Side-chain changes in a minibinder for an MPN domain-containing protein

The target is an MPN domain-containing protein from unclassified Acidobacteriota, or possibly one domain of it: MKNSSTGIRVARAAIDAVVAHARAAAPDECCGLLIGTTDDIVAARPAWNAADDARRRYVVDPKDHFDGRRDARARGLEVVGFYHSHPRSPAAPSETDRAEASYDDYLYLIVGLAAEPPQVACFRLERGNFLEVPFVTVA

The starting design is a 72-residue minibinder: MRTKEENKEFFKKADKKVEYYKGISPKLAKLFKKAVDKDKEADEKGELLDEDFEIIAKPIMYLLRKKEKLQQ

Modelled complex:
Amino acid sequence: MKNSSTGIRVARAAIDAVVAHARAAAPDECCGLLIGTTDDIVAARPAWNAADDARRRYVVDPKDHFDGRRDARARGLEVVGFYHSHPRSPAAPSETDRAEASYDDYLYLIVGLAAEPPQVACFRLERGNFLEVPFVTVA
Amino acid sequence: MRTKEENKEFFKKADKKVEYYKGISPKLAKLFKKAVDKDKEADEKGELLDEDFEIIAKPIMYLLRKKEKLQQ
């Protein structure tokens, strides 16, 4: 039986890819897909941020989302969540994030670039509420 | 799971929604159309999974409905 203190596992390469994407996209928010299984994020797949106001919000490009889901299934994996960045604010859900999140039971990894090194936090959307999920980074 | 006949009807309805959504937000309608086009492509390749479109379109439709309410 798993206990809540172990949380989820996130591949180091996925964290590094998300941080690199966030830095490259600033001052716009970046976004992308988290690929893995129930308690494991094994990869991050970047997506185009199709939002009108990419400095303050994100919309995952539908083509990238579809391709990511298809490609994950081909690997025996799934899209387990999404990531996005806050170029100038902490790694915590903003009011916009709370208002516009629509994927209940999915993971949301947020990178905050207000701090150096960047802050990284993970949340699960449960019944419309973001609940922080502890994670450990693995090789 | 949609049959081939259900897919044809689904795509007819989706195309009408694209045209309707253009009147609300051309940019969001373009994103919705991208989702429809990918769904059609998957159907043509025999790779269609019914749930993918619903999942992908969900946040776009949320934003479209929000804009629609502001215009009324």

The site on the target centres on a helical stretch bearing Pro62, Lys63, His65, Phe66, Arg69, Arg70 and Arg73. Around it lie the loop residues Ala50, Asp52 and Asp61 and a segment running from Ala99 to Tyr103. The binder faces this surface with its second and third helices and the loop between them, and every change below is in the binder. All structures and effects on binding are computed from a model's assessment of the interface, and none is measured.

1. Q: Would the Lys34→Tyr variant outcompete the starting design for the target? A: No, it is predicted to lose by a wide margin. Lys34, on the binder's second helix, forms a salt bridge with target Asp61 and rests against target Pro62. With tyrosine, the binder cannot be placed reliably, so there are no new contacts to explain the loss. Perhaps the bulky ring fits poorly here. The start remains the working design.

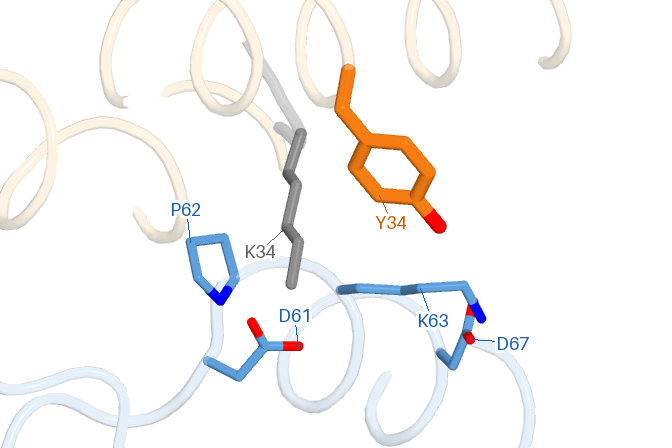
Lys34→Tyr is shown with the old side chain in gray, the new one in orange, and target Asp61, Pro62, Lys63 and Asp67 in blue. The close-ups each come from a single predicted structure, whose polar contacts are dashed; some don't hold up in repeat predictions, and the text doesn't count them.

2. Q: Does Ile55→Lys favour or disfavour binding? A: It strongly disfavours predicted binding and is dropped. Ile55, on the third helix, lies against target Arg69 and Tyr103 and makes a backbone hydrogen bond to that tyrosine. The variant yields no trustworthy model of the complex, so we can only infer that a positive charge is unwelcome beside the arginine.

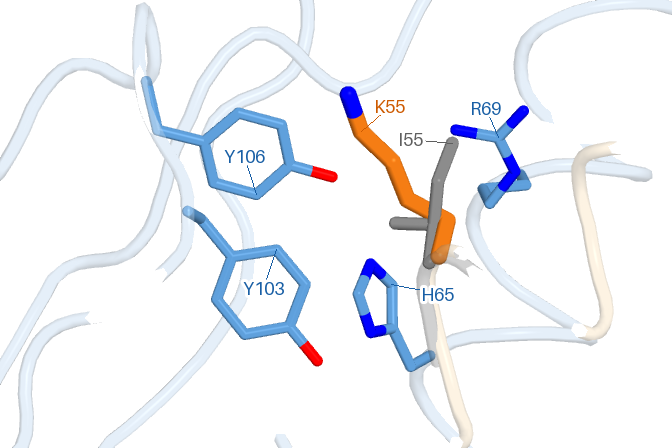
Ile55→Lys is shown with target His65, Arg69, Tyr103 and Tyr106.

3. Q: What does Lys38→Ile do to the interaction? A: It is predicted to tighten it. Lys38, on the second helix, touches target Lys63 and Phe66 and pairs with Asp67, but it also sits near the like charge of target Arg70. Isoleucine gives up the salt bridge, keeps the packing and adds target Pro62. Removing repulsion while covering a largely nonpolar patch probably outweighs the lost ion pair. Ile38 enters the working design.

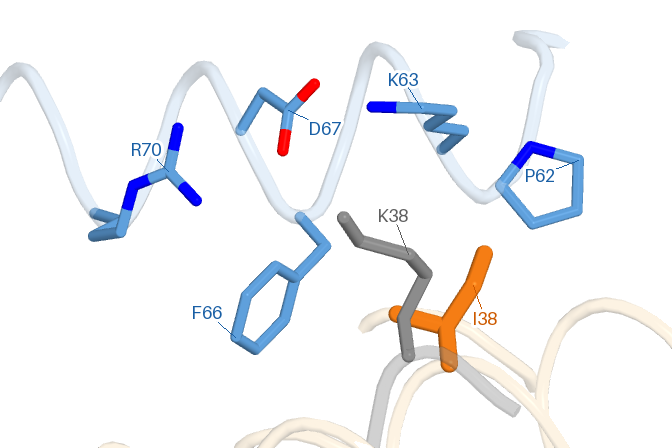
Lys38→Ile is shown with target Pro62, Lys63, Phe66, Asp67 and Arg70.

4. Q: Would the Tyr62→Lys variant outcompete the working design? A: Yes, the prediction is that it would. The binder's Tyr62, on the third helix, leans on target Glu100 and Ser102. Lysine still touches Glu100 and hydrogen-bonds to the backbone of target Ala99 and Ala101. A flexible side chain ending in an ammonium group suits exposed carbonyl oxygens, which may explain the gain. Lys62 is carried forward.

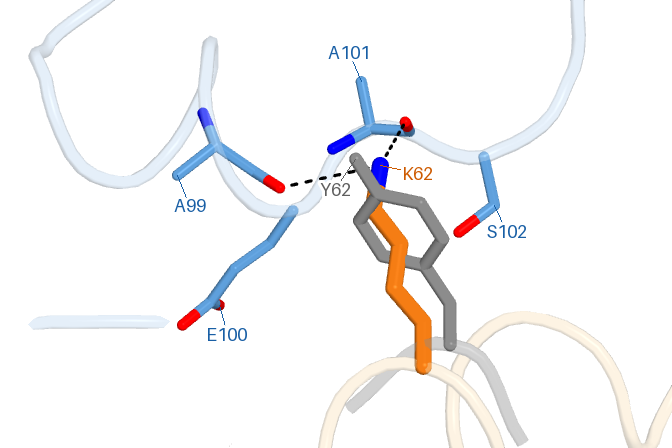
Tyr62→Lys is shown with target Ala99, Glu100, Ala101 and Ser102.

5. Q: Is Asp43→Ser favourable or unfavourable for binding? A: Neither, according to the model. At this second-helix position, neither residue makes lasting contact with the target. A few contacts slip elsewhere, including those of binder Leu31 and Ala35 with target Pro62, at no evident cost. The working design keeps Asp43.

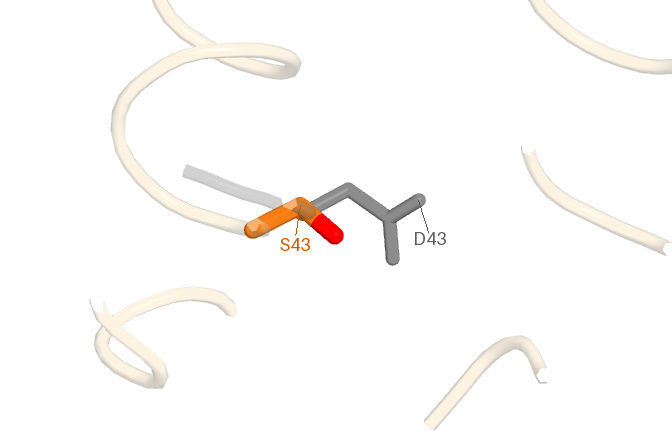
Asp43→Ser is shown with no target residue near enough to draw.

6. Q: How does Leu48→Asp affect the interaction? A: The modelled interaction tightens. Leu48, in the binder's loop, only grazes target Phe66, and aspartate has no steady partner at all. Its neighbours shift, however: binder Glu47 gains a salt bridge with target Arg70, and binder Leu49 and Asp52 settle against Phe66, while the second helix loses some packing. The benefit may therefore be indirect, through a repositioned loop or extra negative charge near the target's arginines. Asp48 joins the working design.

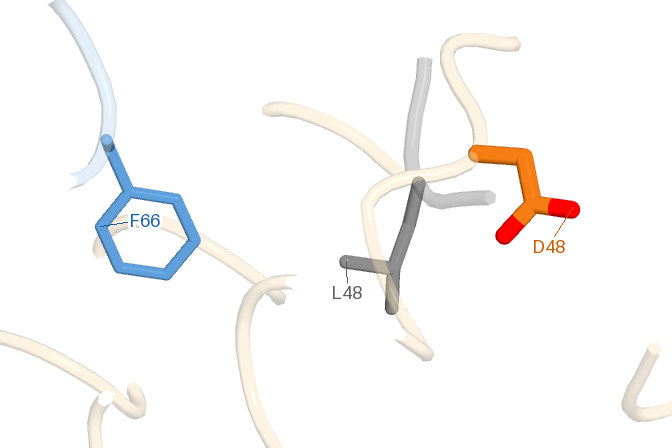
Leu48→Asp is shown with target Phe66.

7. Q: With Asp48 in place, would Asp43→Ser outcompete the working design? A: Plausibly not; they are predicted to be evenly matched. A change can act differently once its surroundings are altered, but binder position 43 still has no stable contact with the target, and nothing else shifts. Asp43 stays.

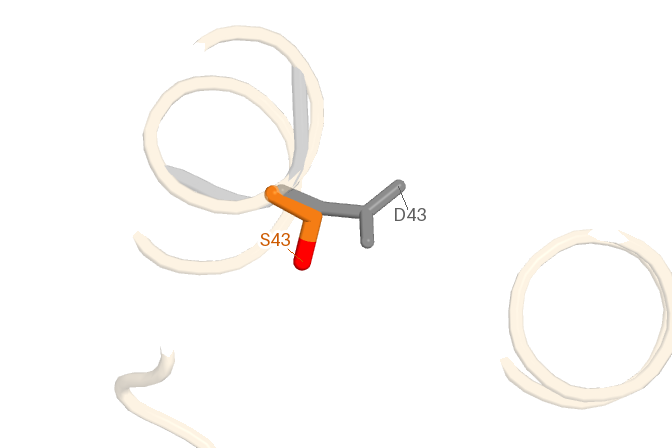
Asp43→Ser is shown without target residues, as none lies close enough.

8. Q: Does Lys34→Ile favour or disfavour binding? A: It is expected to do neither. Isoleucine loses the salt bridge to target Asp61 but still covers target Pro62, which binder Ile60 now reaches too. The salt bridge thus looks dispensable, and its loss is unlikely to be what harms the tyrosine variant. Lys34 is retained.

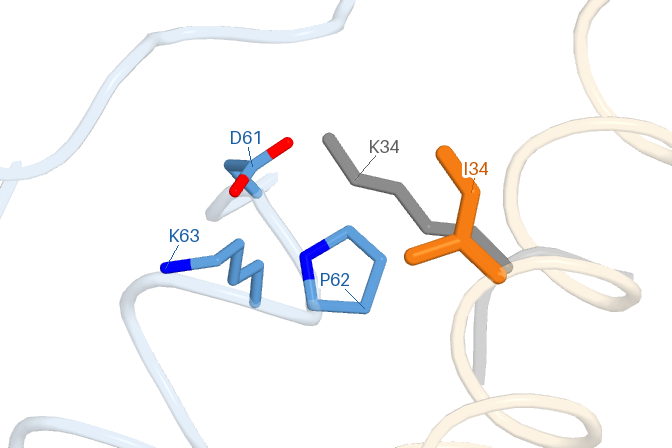
Lys34→Ile is shown with target Asp61, Pro62 and Lys63.

9. Q: What does Ile38→Arg do to the interaction? A: It is predicted to loosen it greatly. Isoleucine lies against target Lys63 and Phe66. Arginine keeps only Phe66 of these and bridges to target Asp67, while bringing positive charge back beside target Arg70. Both lysine and arginine make that bridge, and both trail isoleucine, which suggests that an ion pair must be judged together with the charges around it. Ile38 stays.

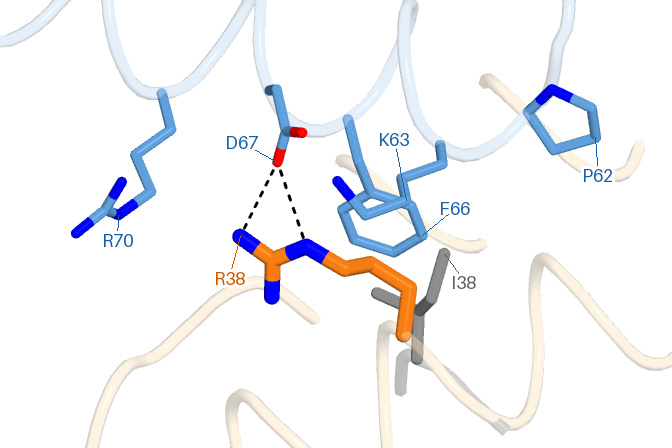
Ile38→Arg is shown with target Pro62, Lys63, Phe66, Asp67 and Arg70.

10. Q: Would the Ile56→Phe variant outcompete the working design? A: No, it is expected to lose. Ile56, on the third helix, nestles among target Pro62, His65 and Phe66. Phenylalanine trades Pro62 for target Arg69. Meanwhile binder Asp52 loses its packing against Arg69, and binder Glu47 its bridge to target Arg70. Other contacts form, but the larger ring seems to disturb a fit that suits isoleucine. The change is set aside.

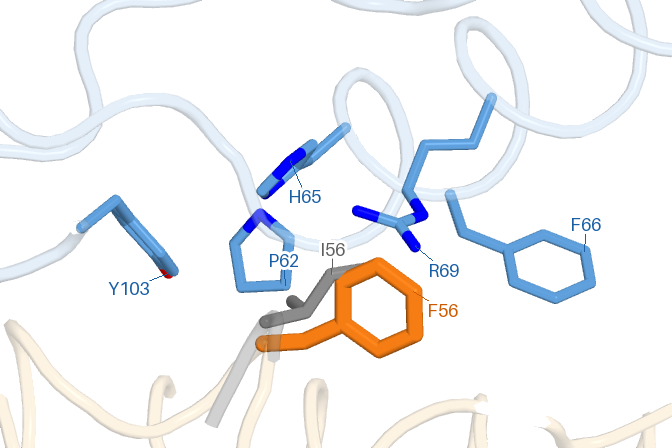
Ile56→Phe is shown with target Pro62, His65, Phe66, Arg69 and Tyr103.

11. Q: Does Ile55→Thr help or hinder binding? A: In the prediction it does neither. Threonine lets go of target Arg69 but preserves both the packing and the backbone hydrogen bond with target Tyr103. Like isoleucine, and unlike lysine, it is uncharged and branched at the beta carbon, which may be enough here. The working design keeps Ile55.

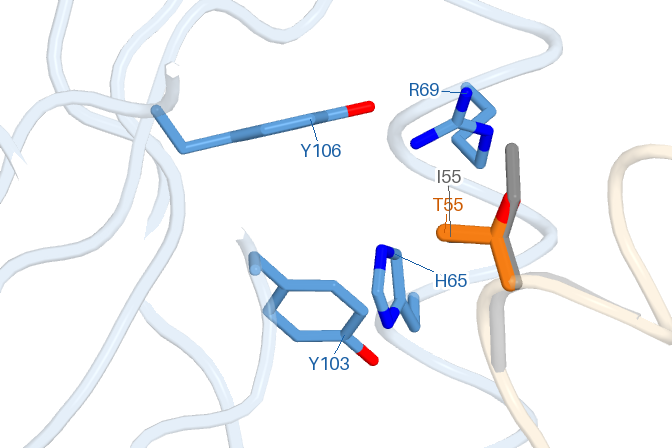
Ile55→Thr is shown with target His65, Arg69, Tyr103 and Tyr106.

12. Q: What does the binder change Asp52→Asn do to the interaction? A: The computed interaction loosens. This third-helix aspartate touches target Phe66 and Arg69 and forms a salt bridge with Arg73. Asparagine holds on to Phe66 alone, and the bridge from binder Glu47 to target Arg70 also disappears. Since the two side chains are nearly the same size, the missing charge is the likely cause. Aspartate stays.

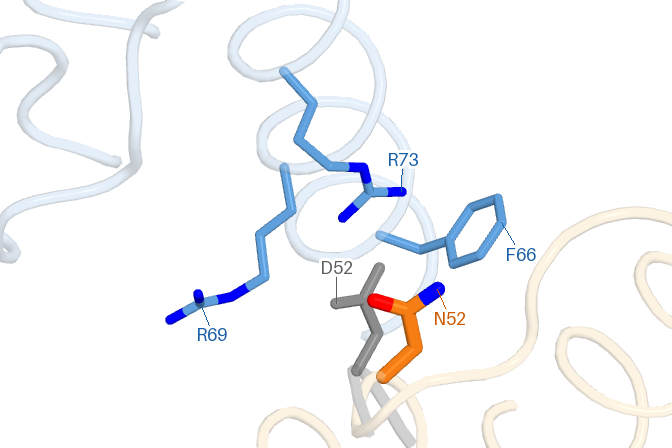
Binder Asp52→Asn is shown with target Phe66, Arg69 and Arg73.

13. Q: Would the Lys58→Tyr variant beat the working design to the target? A: Plausibly not; the model has them about level. Either side chain rests on target Ser102 from the third helix, although with tyrosine the neighbouring binder Pro59 loses touch with that serine. Charge seems to matter little at this position. Lys58 is kept.

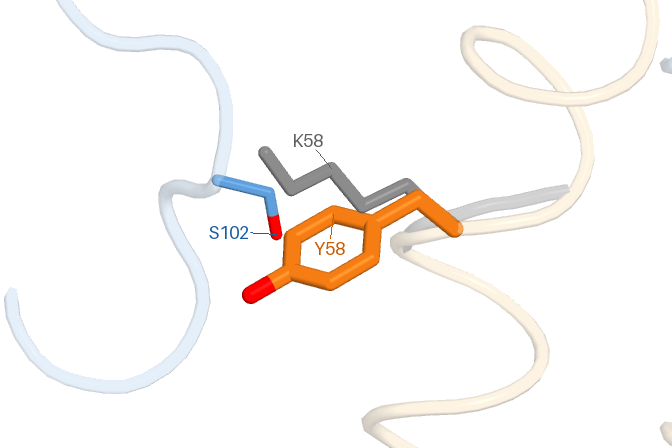
Lys58→Tyr is shown with target Ser102.

14. Q: Does Phe53→Tyr favour or disfavour binding? A: It disfavours predicted binding. Both rings meet target Phe66 from the third helix, so the direct contact does not explain the result. Elsewhere, binder Ile55 parts from target Arg69 and binder Pro59 from target Ser102, while salt bridges appear farther along the helix. The added hydroxyl may nudge the helix into a poorer position. Phe53 remains.

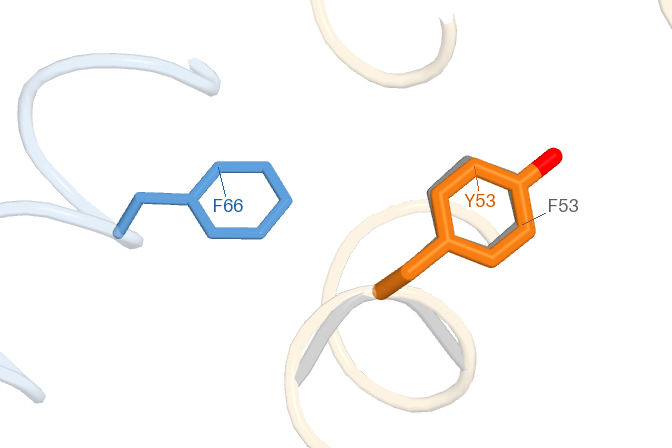
Phe53→Tyr is shown with target Phe66.

15. Q: How does Lys34→Gln affect the interaction? A: Nothing notable happens; the interaction is predicted to hold. Where lysine bridges to target Asp61 and lies on Pro62, glutamine merely brushes both. Binder Lys66 gains a salt bridge with target Glu100, which might compensate, but the results with isoleucine and glutamine together suggest that position 34 needs no charge. The working design is unchanged.

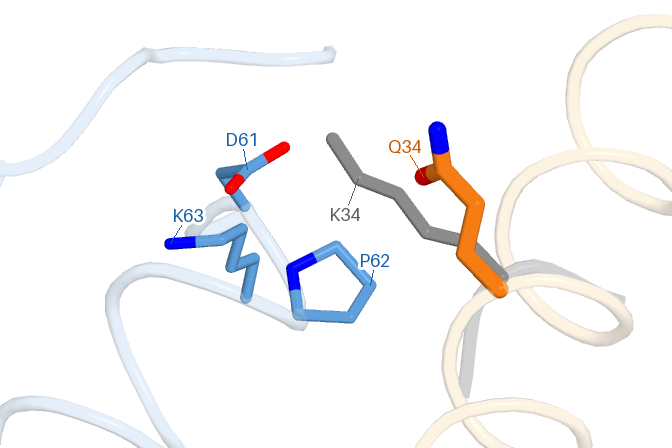
Lys34→Gln is shown with target Asp61, Pro62 and Lys63.

16. Q: Would a binder carrying Asp52→Ala outcompete the working design? A: No, it is predicted to fall far behind. Alanine touches target Phe66 but reaches neither Arg69 nor Arg73. Binder Glu47, Phe53 and Ile55 also lose contacts with target Arg70, Phe66 and Tyr103, respectively. Alanine lacks the charge, as asparagine does, and gives up size and polarity as well, which may account for its larger loss. The change is not kept.

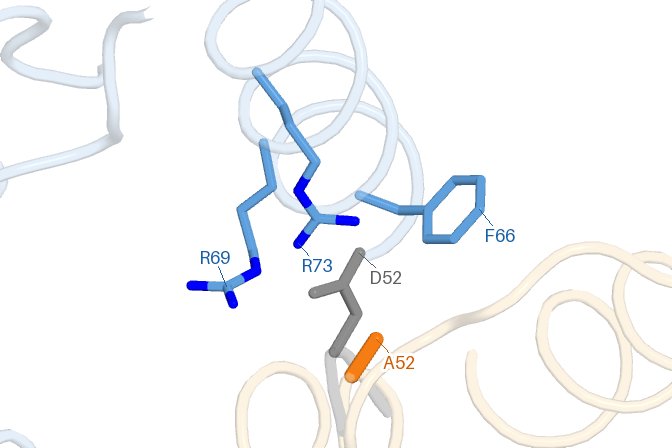
Binder Asp52→Ala is shown with target Phe66, Arg69 and Arg73.

The best design of the series combines Lys38→Ile, Leu48→Asp and Tyr62→Lys. Its interface is modelled with confidence, and it is predicted to bind far better than the start.

Its sequence is: MRTKEENKEFFKKADKKVEYYKGISPKLAKLFKKAVDIDKEADEKGEDLDEDFEIIAKPIMKLLRKKEKLQQ

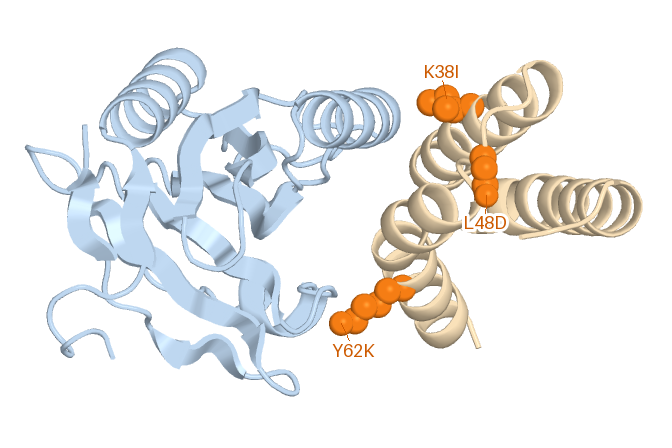
The final complex is shown with the target in pale blue, the binder in pale orange, and the side chains that differ from the start as orange spheres.

What, then, does this target want from a binder? Around target Pro62 and Phe66, the predictions favour nonpolar side chains of the appropriate size: isoleucine at binder positions 38 and 56 and phenylalanine at 53. Facing the target's arginines they favour negative charge, with binder Asp52 paired to Arg73 and binder Glu47 to Arg70, and aspartate in preference to leucine at nearby position 48. Along the target's Ala99 to Tyr103 segment, they favour lysine at binder position 62 to hydrogen-bond with the backbone, and an uncharged, branched residue at 55, isoleucine or threonine, against Tyr103.

Within the binder, the predictions argue against positive charge at 38 or 55, a neutral residue at 52, phenylalanine at 56, and tyrosine at 34 or 53. They leave room for serine at 43, tyrosine at 58, and isoleucine or glutamine at 34.